# Shaping a nanobody against a Fusobacterium toxin domain

A surface that mixes nonpolar side chains, charges and exposed backbone poses a problem: a binder must cover the greasy parts while compensating each polar group it strips of water. Here that surface belonged to the bacterial toxin 50 domain-containing protein of Fusobacterium necrophorum. All structures and binding outcomes below came from computation, not measurement.

Target sequence: METARNILNDFQNTGEKIERDEKIIKEIVDTQGKYIGIYINEKGERSVTSRFTIHYDSKGTAHIVPANPRP

Starting nanobody: QVQLQESGGGLVQAGGSLRLSCATSTHLSSLSLVAWFRQAPGKEREFVAVLLVDGGSTDYANSVKNRFTISRDNAKNTVYLQMNSLKPEDTAVYYCAADRKSDGDIYSIDDLNWGQGTQVTVSS

A model of the two together, with the target as the first chain:
Amino acid sequence: METARNILNDFQNTGEKIERDEKIIKEIVDTQGKYIGIYINEKGERSVTSRFTIHYDSKGTAHIVPANPRP
Amino acid sequence: QVQLQESGGGLVQAGGSLRLSCATSTHLSSLSLVAWFRQAPGKEREFVAVLLVDGGSTDYANSVKNRFTISRDNAKNTVYLQMNSLKPEDTAVYYCAADRKSDGDIYSIDDLNWGQGTQVTVSS
């Protein structure tokens, strides 16, 4: 989806990075309302968010999902 | 095309309250979300609040949490922004925006339907 690529391009390296084995595996970015997502918690409850998680894989690709608006 | 019209702006002293209205041209159930943004002179438009129509969940910018409340009246096809404990830094043109229901779960603000805005001025 072009929207996910735009979030990556605009917000990559602006957020909180999380490491495992000395590699960054995900990054949580706040788009400040430029993008709005629907976050679903572990109970299945839906909420709106402007925060997103960028998941980095070992092949150099990334995918983006909405993140908890109130961590 | 969803048409939106804001109203309720005005001049208010710091510490005061205002309620903004966003009247929509369609039934609210046909929308996926309704949001409020604001723009102060010389600044970029910033997010204020959003309401997800299905389920009614909401979110707010940190600068307005616990002071502003987004709500709706389905019978009137209207979404509200209740603004309490207003500060001079809340002075801005306030815009509502909405999108129709879609199959996506991520929205760009550039693709929303926007109202014309209503001026809120908070004096010290």
């Amino acid at each position: 989806m072009e929207t996910a690529r735009n979030i990556l391009n605009d917000f990559q390296n602006t957020g909180e990075k999380i490491e495992r084995d000395e590699k960054i595996i995900k990054e949580i970015v706040d788009t400040q309302g430029k993008y709005i997502g629907i976050y679903i918690n572990e109970k299945g409850e839906r909420s709106v968010t402007s925060r997103f998680t960028i998941h980095y894989d070992s092949k150099g690709t990334a995918h983006i999902v909405p993140a908890n608006p109130r961590p | 095309q969803v048409q939106l019209q804001e109203s309720g702006g005005g001049l208010v002293q710091a510490g005061g309250s205002l309620r903004l209205s966003c009247a929509t041209s369609t039934h609210l159930s046909s929308l996926s979300l309704v949001a409020w943004f604001r723009q102060a002179p010389g600044k970029e438009r910033e997010f204020v609040a959003v309401l997800l129509v299905d389920g009614g969940s909401t979110d707010y910018a940190n600068s307005v949490k616990n002071r502003f409340t987004i709500s709706r009246d389905n019978a009137k096809n209207t979404v509200y922004l209740q603004m309490n404990s207003l500060k001079p830094e809340d002075t801005a043109v306030y815009y509502c925006a909405a999108d129709r229901k879609s199959d996506g779960d991520i929205y760009s603000i550039d693709d929303l339907n926007w109202g014309q805005g209503t001026q809120v001025t908070v004096s010290s």

Numbering is sequential along each chain, not by an antibody scheme. Every mutation was in the binder and was made on the best design so far, initially the starting nanobody, which could not be placed reliably on the target.

## CDR3 and its neighbouring loops

The first mutant changed aspartate 105 to glutamate and isoleucine 106 to asparagine, CDR3 residues with no assignable contacts. Predicted binding was diminished. The placement stayed uncertain, so contacts offered no explanation.

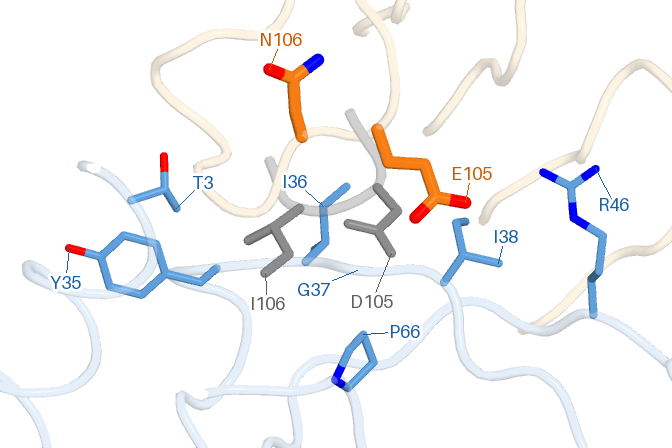
Aspartate 105 to glutamate and isoleucine 106 to asparagine near target Tyr35, Ile36 and Ile38, with old side chains gray, new ones orange and target residues blue. Throughout, dashed lines are the polar contacts of just the one model drawn; the text counts only contacts that most of the models share.

Next came leucine 33 to glycine in CDR1 and isoleucine 109 to glutamine in CDR3, neither with known partners. Judged against the starting design, the modelled hold was looser. No dependable pose emerged, though losing nonpolar surface may have mattered.

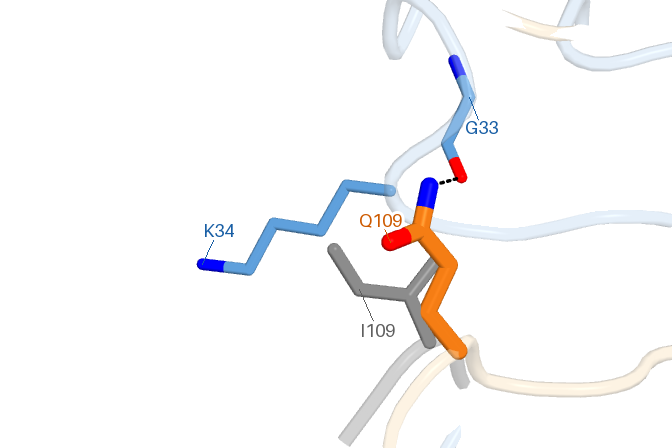
Isoleucine 109 to glutamine near target Gly33 and Lys34.

Threonine 58 to leucine in CDR2 was paired with tyrosine 107 to glycine in CDR3, again without established contacts. For predicted binding, the pair was detrimental. The complex remained unresolved, and neither mutation could be singled out.

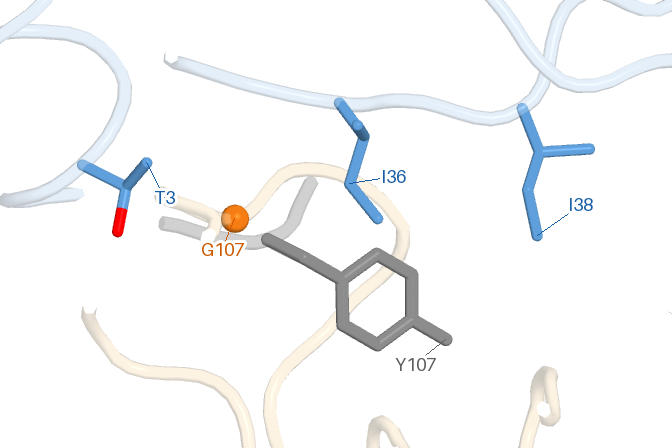
Tyrosine 107 to glycine near target Thr3, Ile36 and Ile38.

Valine 50 to isoleucine in CDR2 and isoleucine 106 to valine also altered residues with no defined partners. This mutant likely tied on binding and was not kept. It did yield a pose, with Ile50 against target Val48 and Val106 against target Thr3, Phe52 and Pro66, hinting at nonpolar surfaces within reach.

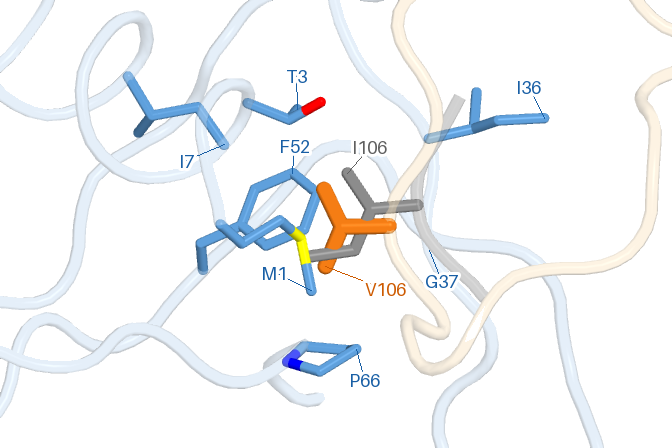
Isoleucine 106 to valine near target Thr3, Phe52 and Pro66.

Leucine 52 to tyrosine in CDR2 came with tyrosine 107 to lysine, both at positions still unplaced. Computed binding weakened, with no trustworthy pose to show why.

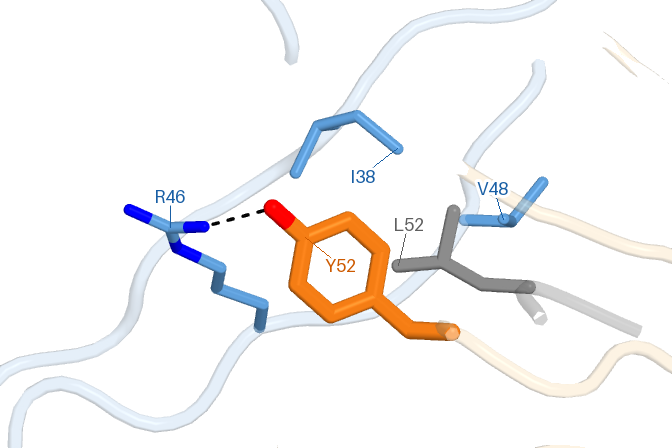
Leucine 52 to tyrosine near target Ile38, Arg46 and Val48.

## CDR2 and the middle of CDR3

Valine 50 to phenylalanine enlarged a residue with no assigned contacts. The predicted hold was neither firmer nor looser. The ring did not settle the placement, and valine stayed.

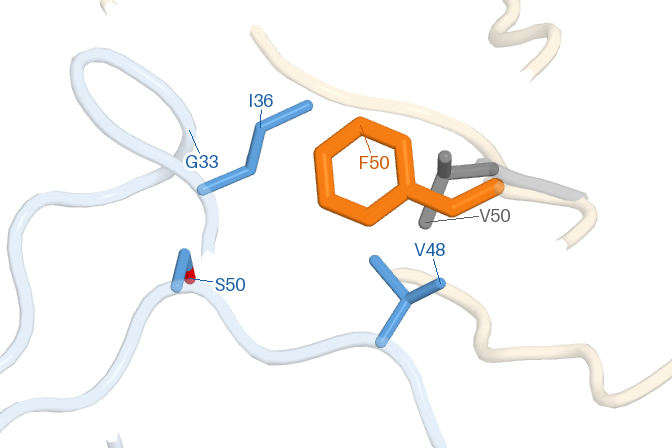
Valine 50 to phenylalanine near target Ile36 and Val48.

Aspartate 105 to lysine and tyrosine 107 to glutamate rearranged charge on the unplaced CDR3. As far as modelled binding went, this was detrimental. Again there were no reliable contacts to interpret.

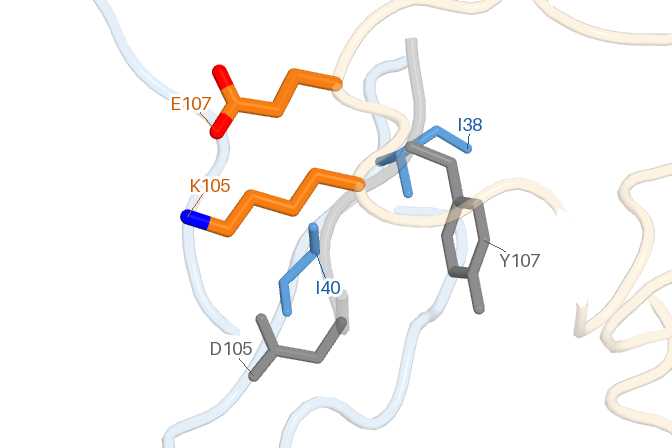
Aspartate 105 to lysine and tyrosine 107 to glutamate near target Ile38 and Ile40, with the old binder laid onto the new pose.

Aspartate 105 to glycine removed a side chain with no known partner. Against the starting design, it won on predicted binding by a wide margin and became the best design so far. A pose emerged in which Gly105 grazed target Ile36, Gly37 and Ile38. Glycine probably let the loop approach this nonpolar strand without burying a charge, consistent with the lack of a settled pose with aspartate, glutamate or lysine there.

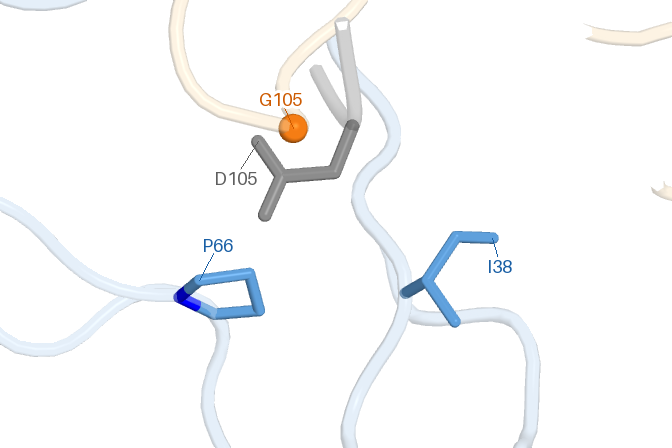
Aspartate 105 to glycine near target Ile38 and Pro66.

With Gly105 carried forward, serine 32 to valine altered a CDR1 residue that made no consistent target contact. Predicted binding was sharply diminished. The pose became uncertain, which direct contacts did not explain.

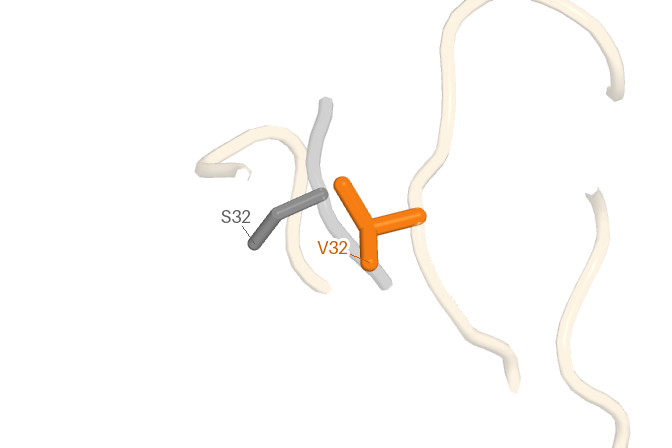
Serine 32 to valine, with no target residue close enough to be drawn.

Glycine 104 to aspartate added charge where CDR3 brushed target Met1. Judged against the best design so far, the computed hold was looser. Asp104 grazed target Met1 and Ala4, but binder Asp103 lost its hydrogen bonds to the backbone of target Glu2 and Thr3, and binder Asp59 left target Val48. The new side chain may have displaced the loop from the start of the helix.

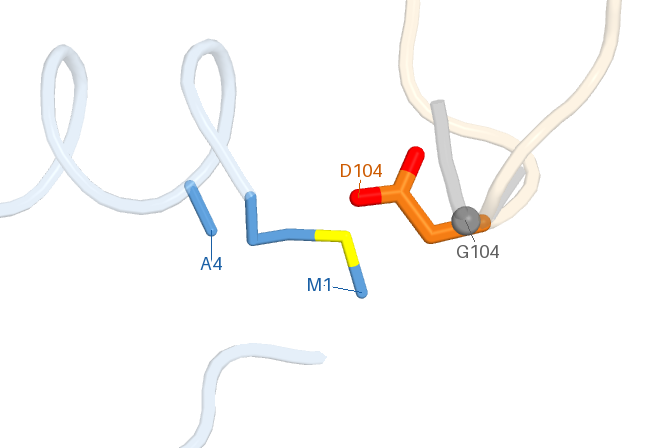
Glycine 104 to aspartate near target Met1 and Ala4.

## Around target Arg46 and Lys34

Leucine 52 to tryptophan and aspartate 54 to tryptophan came together in CDR2. The leucine had rested against target Ile38 and Arg46, and the aspartate had skimmed that arginine. The pair was strongly detrimental to predicted binding. No reliable pose survived, perhaps because of the combined bulk or the lost negative charge near the arginine.

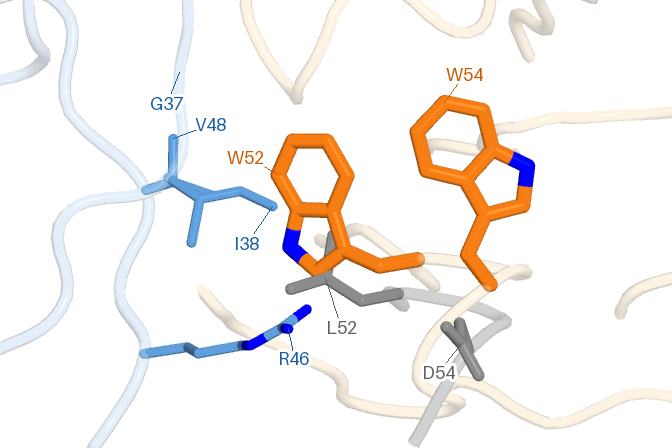
Leucine 52 to tryptophan and aspartate 54 to tryptophan near target Ile38, Arg46 and Val48.

Serine 108 to aspartate altered a CDR3 residue lying against target Tyr35. It likely tied on binding and was not kept. Asp108 retained that contact, and both it and binder Asp110 formed salt bridges with target Lys34. Such pairs may barely repay the cost of shedding water.

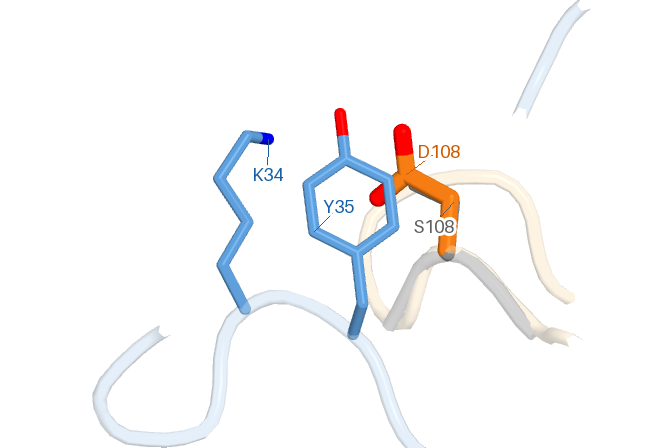
Serine 108 to aspartate near target Lys34 and Tyr35.

Serine 108 to proline was combined with aspartate 110 to arginine, replacing residues that met target Tyr35 and, lightly, Lys34. Modelled binding fell. Pro108 lay against target Thr3 and Tyr35, while Arg110 only brushed target Asn6 and Tyr35. Either a stiffened backbone or positive charge near the lysine could have been responsible.

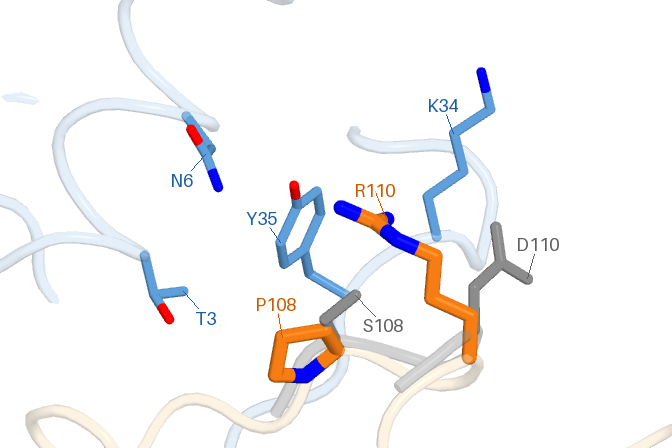
Serine 108 to proline and aspartate 110 to arginine near target Thr3, Asn6, Lys34 and Tyr35.

Leucine 33 to valine shortened a residue grazing target Ile36, while serine 57 to arginine lengthened a CDR2 residue against target Arg46. The predicted hold was looser. Val33 made no lasting contact and Arg57 still lay against Arg46, suggesting lost reach, charge repulsion or both.

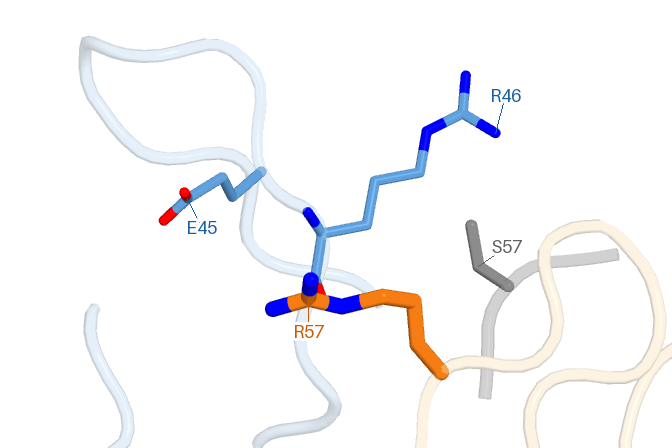
Serine 57 to arginine near target Glu45 and Arg46.

## The target's strands and amino-terminal helix

Leucine 52 to phenylalanine came with aspartate 103 to serine. The leucine had touched target Ile38 and Arg46; the aspartate had lain against target Met1 and Thr3, hydrogen bonding to Thr3 and the backbone of Glu2 and Thr3. For computed binding the pair was neutral, and it was not kept. Phe52 retained the leucine's partners, but Ser103 lost steady contact. Binder Gly105 gained a backbone hydrogen bond with target Ile38, and binder Ile106 exchanged target Ile7 and Tyr35 for Pro66. Among these and other shifts, gains apparently offset losses.

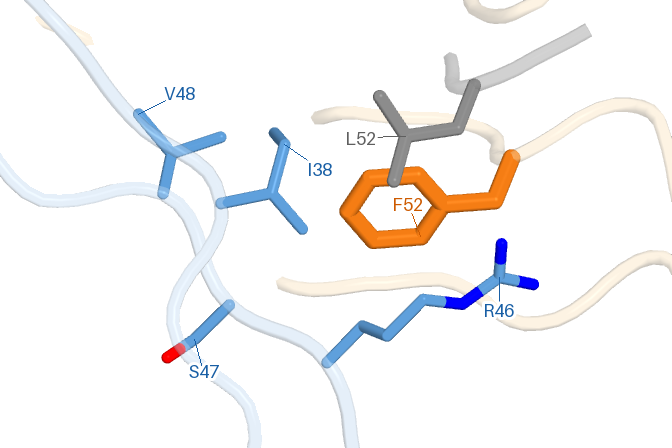
Leucine 52 to phenylalanine near target Ile38, Arg46 and Val48.

Serine 32 to valine returned alongside isoleucine 109 to valine. The serine had no steady partner, while the isoleucine lay against target Lys34 and Ile36 and shared a backbone hydrogen bond with Lys34. This mutant won on predicted binding and became the best design so far. Val109 kept those interactions and added target Gly33 and Tyr35, while Val32 made no lasting contact. Since Val32 alone had fared badly, a closer fit at 109 was a plausible explanation, but Val109 was never tested alone and the mutations may have depended on each other.

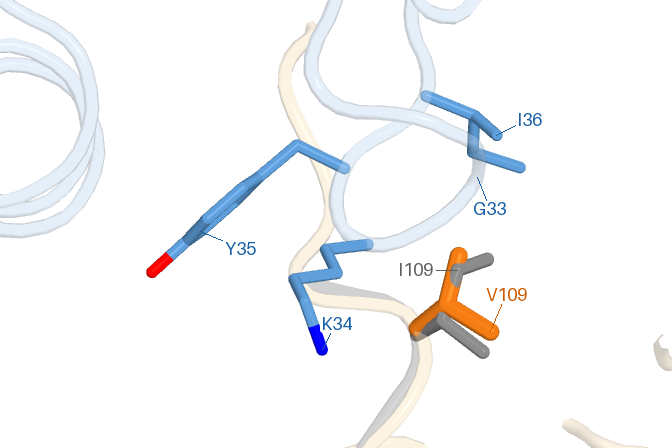
Isoleucine 109 to valine near target Gly33, Lys34, Tyr35 and Ile36.

With both valines carried forward, leucine 52 to tryptophan joined aspartate 103 to serine. The leucine had touched target Ile38, and the aspartate had hydrogen bonded to target Glu2 and Thr3. Predicted binding was diminished. Trp52 reached target Ile38 and Val48, and binder Gly105 gained a backbone hydrogen bond with Ile38, but Ser103 lost steady contact and binder Asp59 left Val48. This time the gains seemingly fell short.

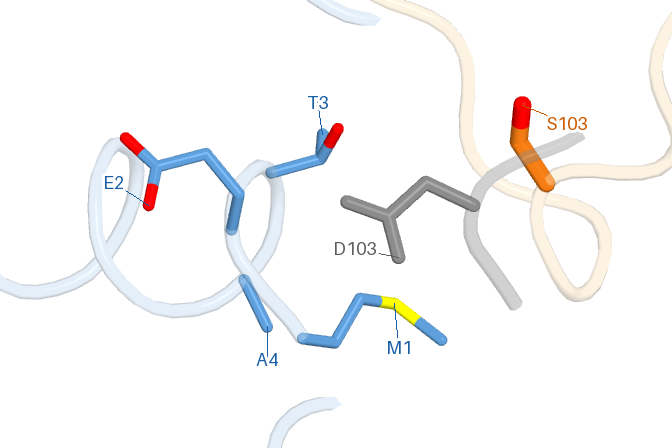
Aspartate 103 to serine near target Met1, Glu2, Thr3 and Ala4.

Glycine 104 to aspartate and serine 108 to aspartate were combined, at positions that had brushed target Met1 and rested on target Tyr35, respectively. The modelled hold was looser. Asp104 had no steady partner, and Asp108 kept Tyr35 without a salt bridge. Binder Asp103 lost its bond to the target Glu2 backbone and binder Asp59 left target Val48, echoing Asp104 alone and making it the likelier cause.

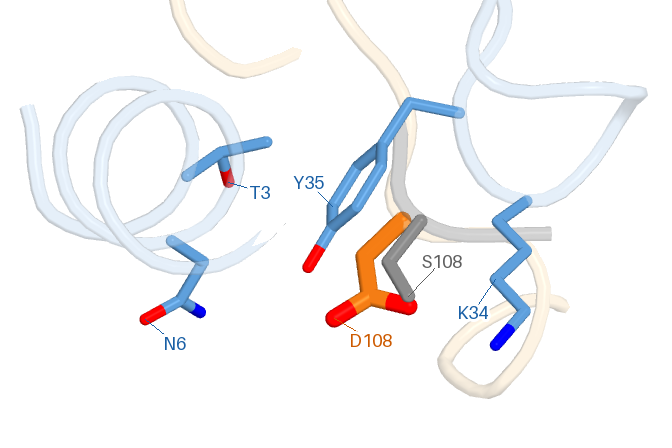
Serine 108 to aspartate near target Lys34 and Tyr35.

Serine 57 to tryptophan accompanied isoleucine 106 to asparagine. The serine had hydrogen bonded to target Arg46, and the isoleucine had nestled among target Thr3, Ile7, Tyr35 and Phe52. Together they were strongly detrimental to predicted binding. The pose became unreliable, possibly from putting an amide into a largely nonpolar patch, crowding the arginine, or both.

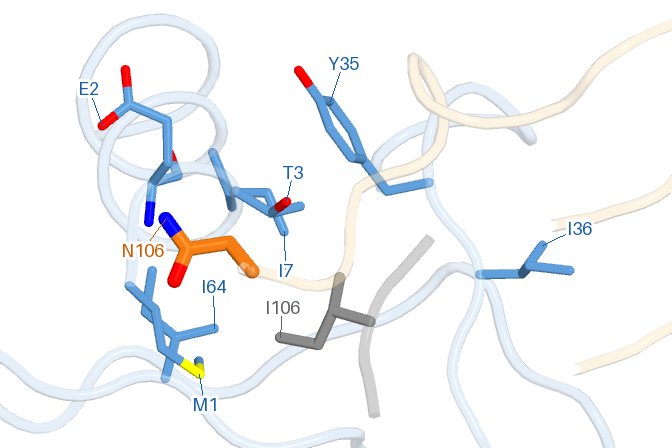
Isoleucine 106 to asparagine near target Thr3, Ile7 and Tyr35, with the mutant laid onto the earlier design's pose.

## What the target wants

The best design overall carried serine 32 to valine, aspartate 105 to glycine and isoleucine 109 to valine. Its predicted binding far exceeded that of the start, although the modelled interface was only moderately confident.

Final nanobody: QVQLQESGGGLVQAGGSLRLSCATSTHLSSLVLVAWFRQAPGKEREFVAVLLVDGGSTDYANSVKNRFTISRDNAKNTVYLQMNSLKPEDTAVYYCAADRKSDGGIYSVDDLNWGQGTQVTVSS

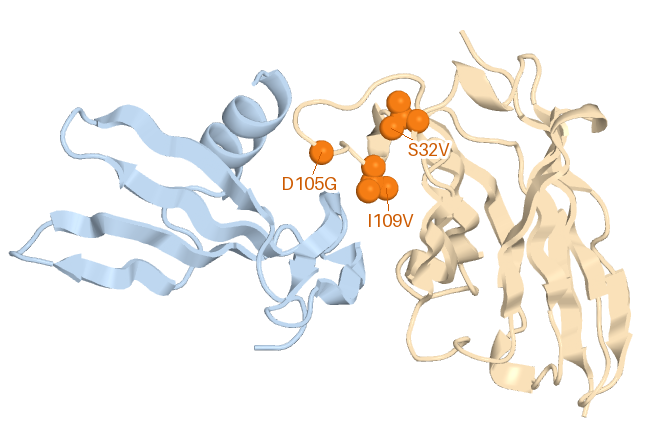
The whole final complex, with the target pale blue, the binder pale orange and side chains differing from the start as orange spheres.

The predictions favored a CDR3 lying close along the target strand, with glycines at 104 and 105 and backbone hydrogen bonds from binder Tyr107 to target Ile36 and binder Val109 to target Lys34. They favored branched nonpolar side chains at 106, facing target Ile7, Tyr35 and Phe52, and at 109, where valine succeeded together with Val32. Binder Asp103 suited the start of the target helix, although one mutant tied without it.

On the other side, binder Phe47, Val50 and Asp59 covered target Val48, with Asp59 also bonding to its backbone. The models favored a medium-sized nonpolar residue at 52 against target Ile38, and a small polar one at 57 beside target Arg46. They disfavored aspartate at 104 or 105, Val32 with Ile109, and combinations that put asparagine at 106, tryptophan in CDR2, or arginine near target Lys34 or Arg46. Added salt bridges to Lys34 brought no predicted gain.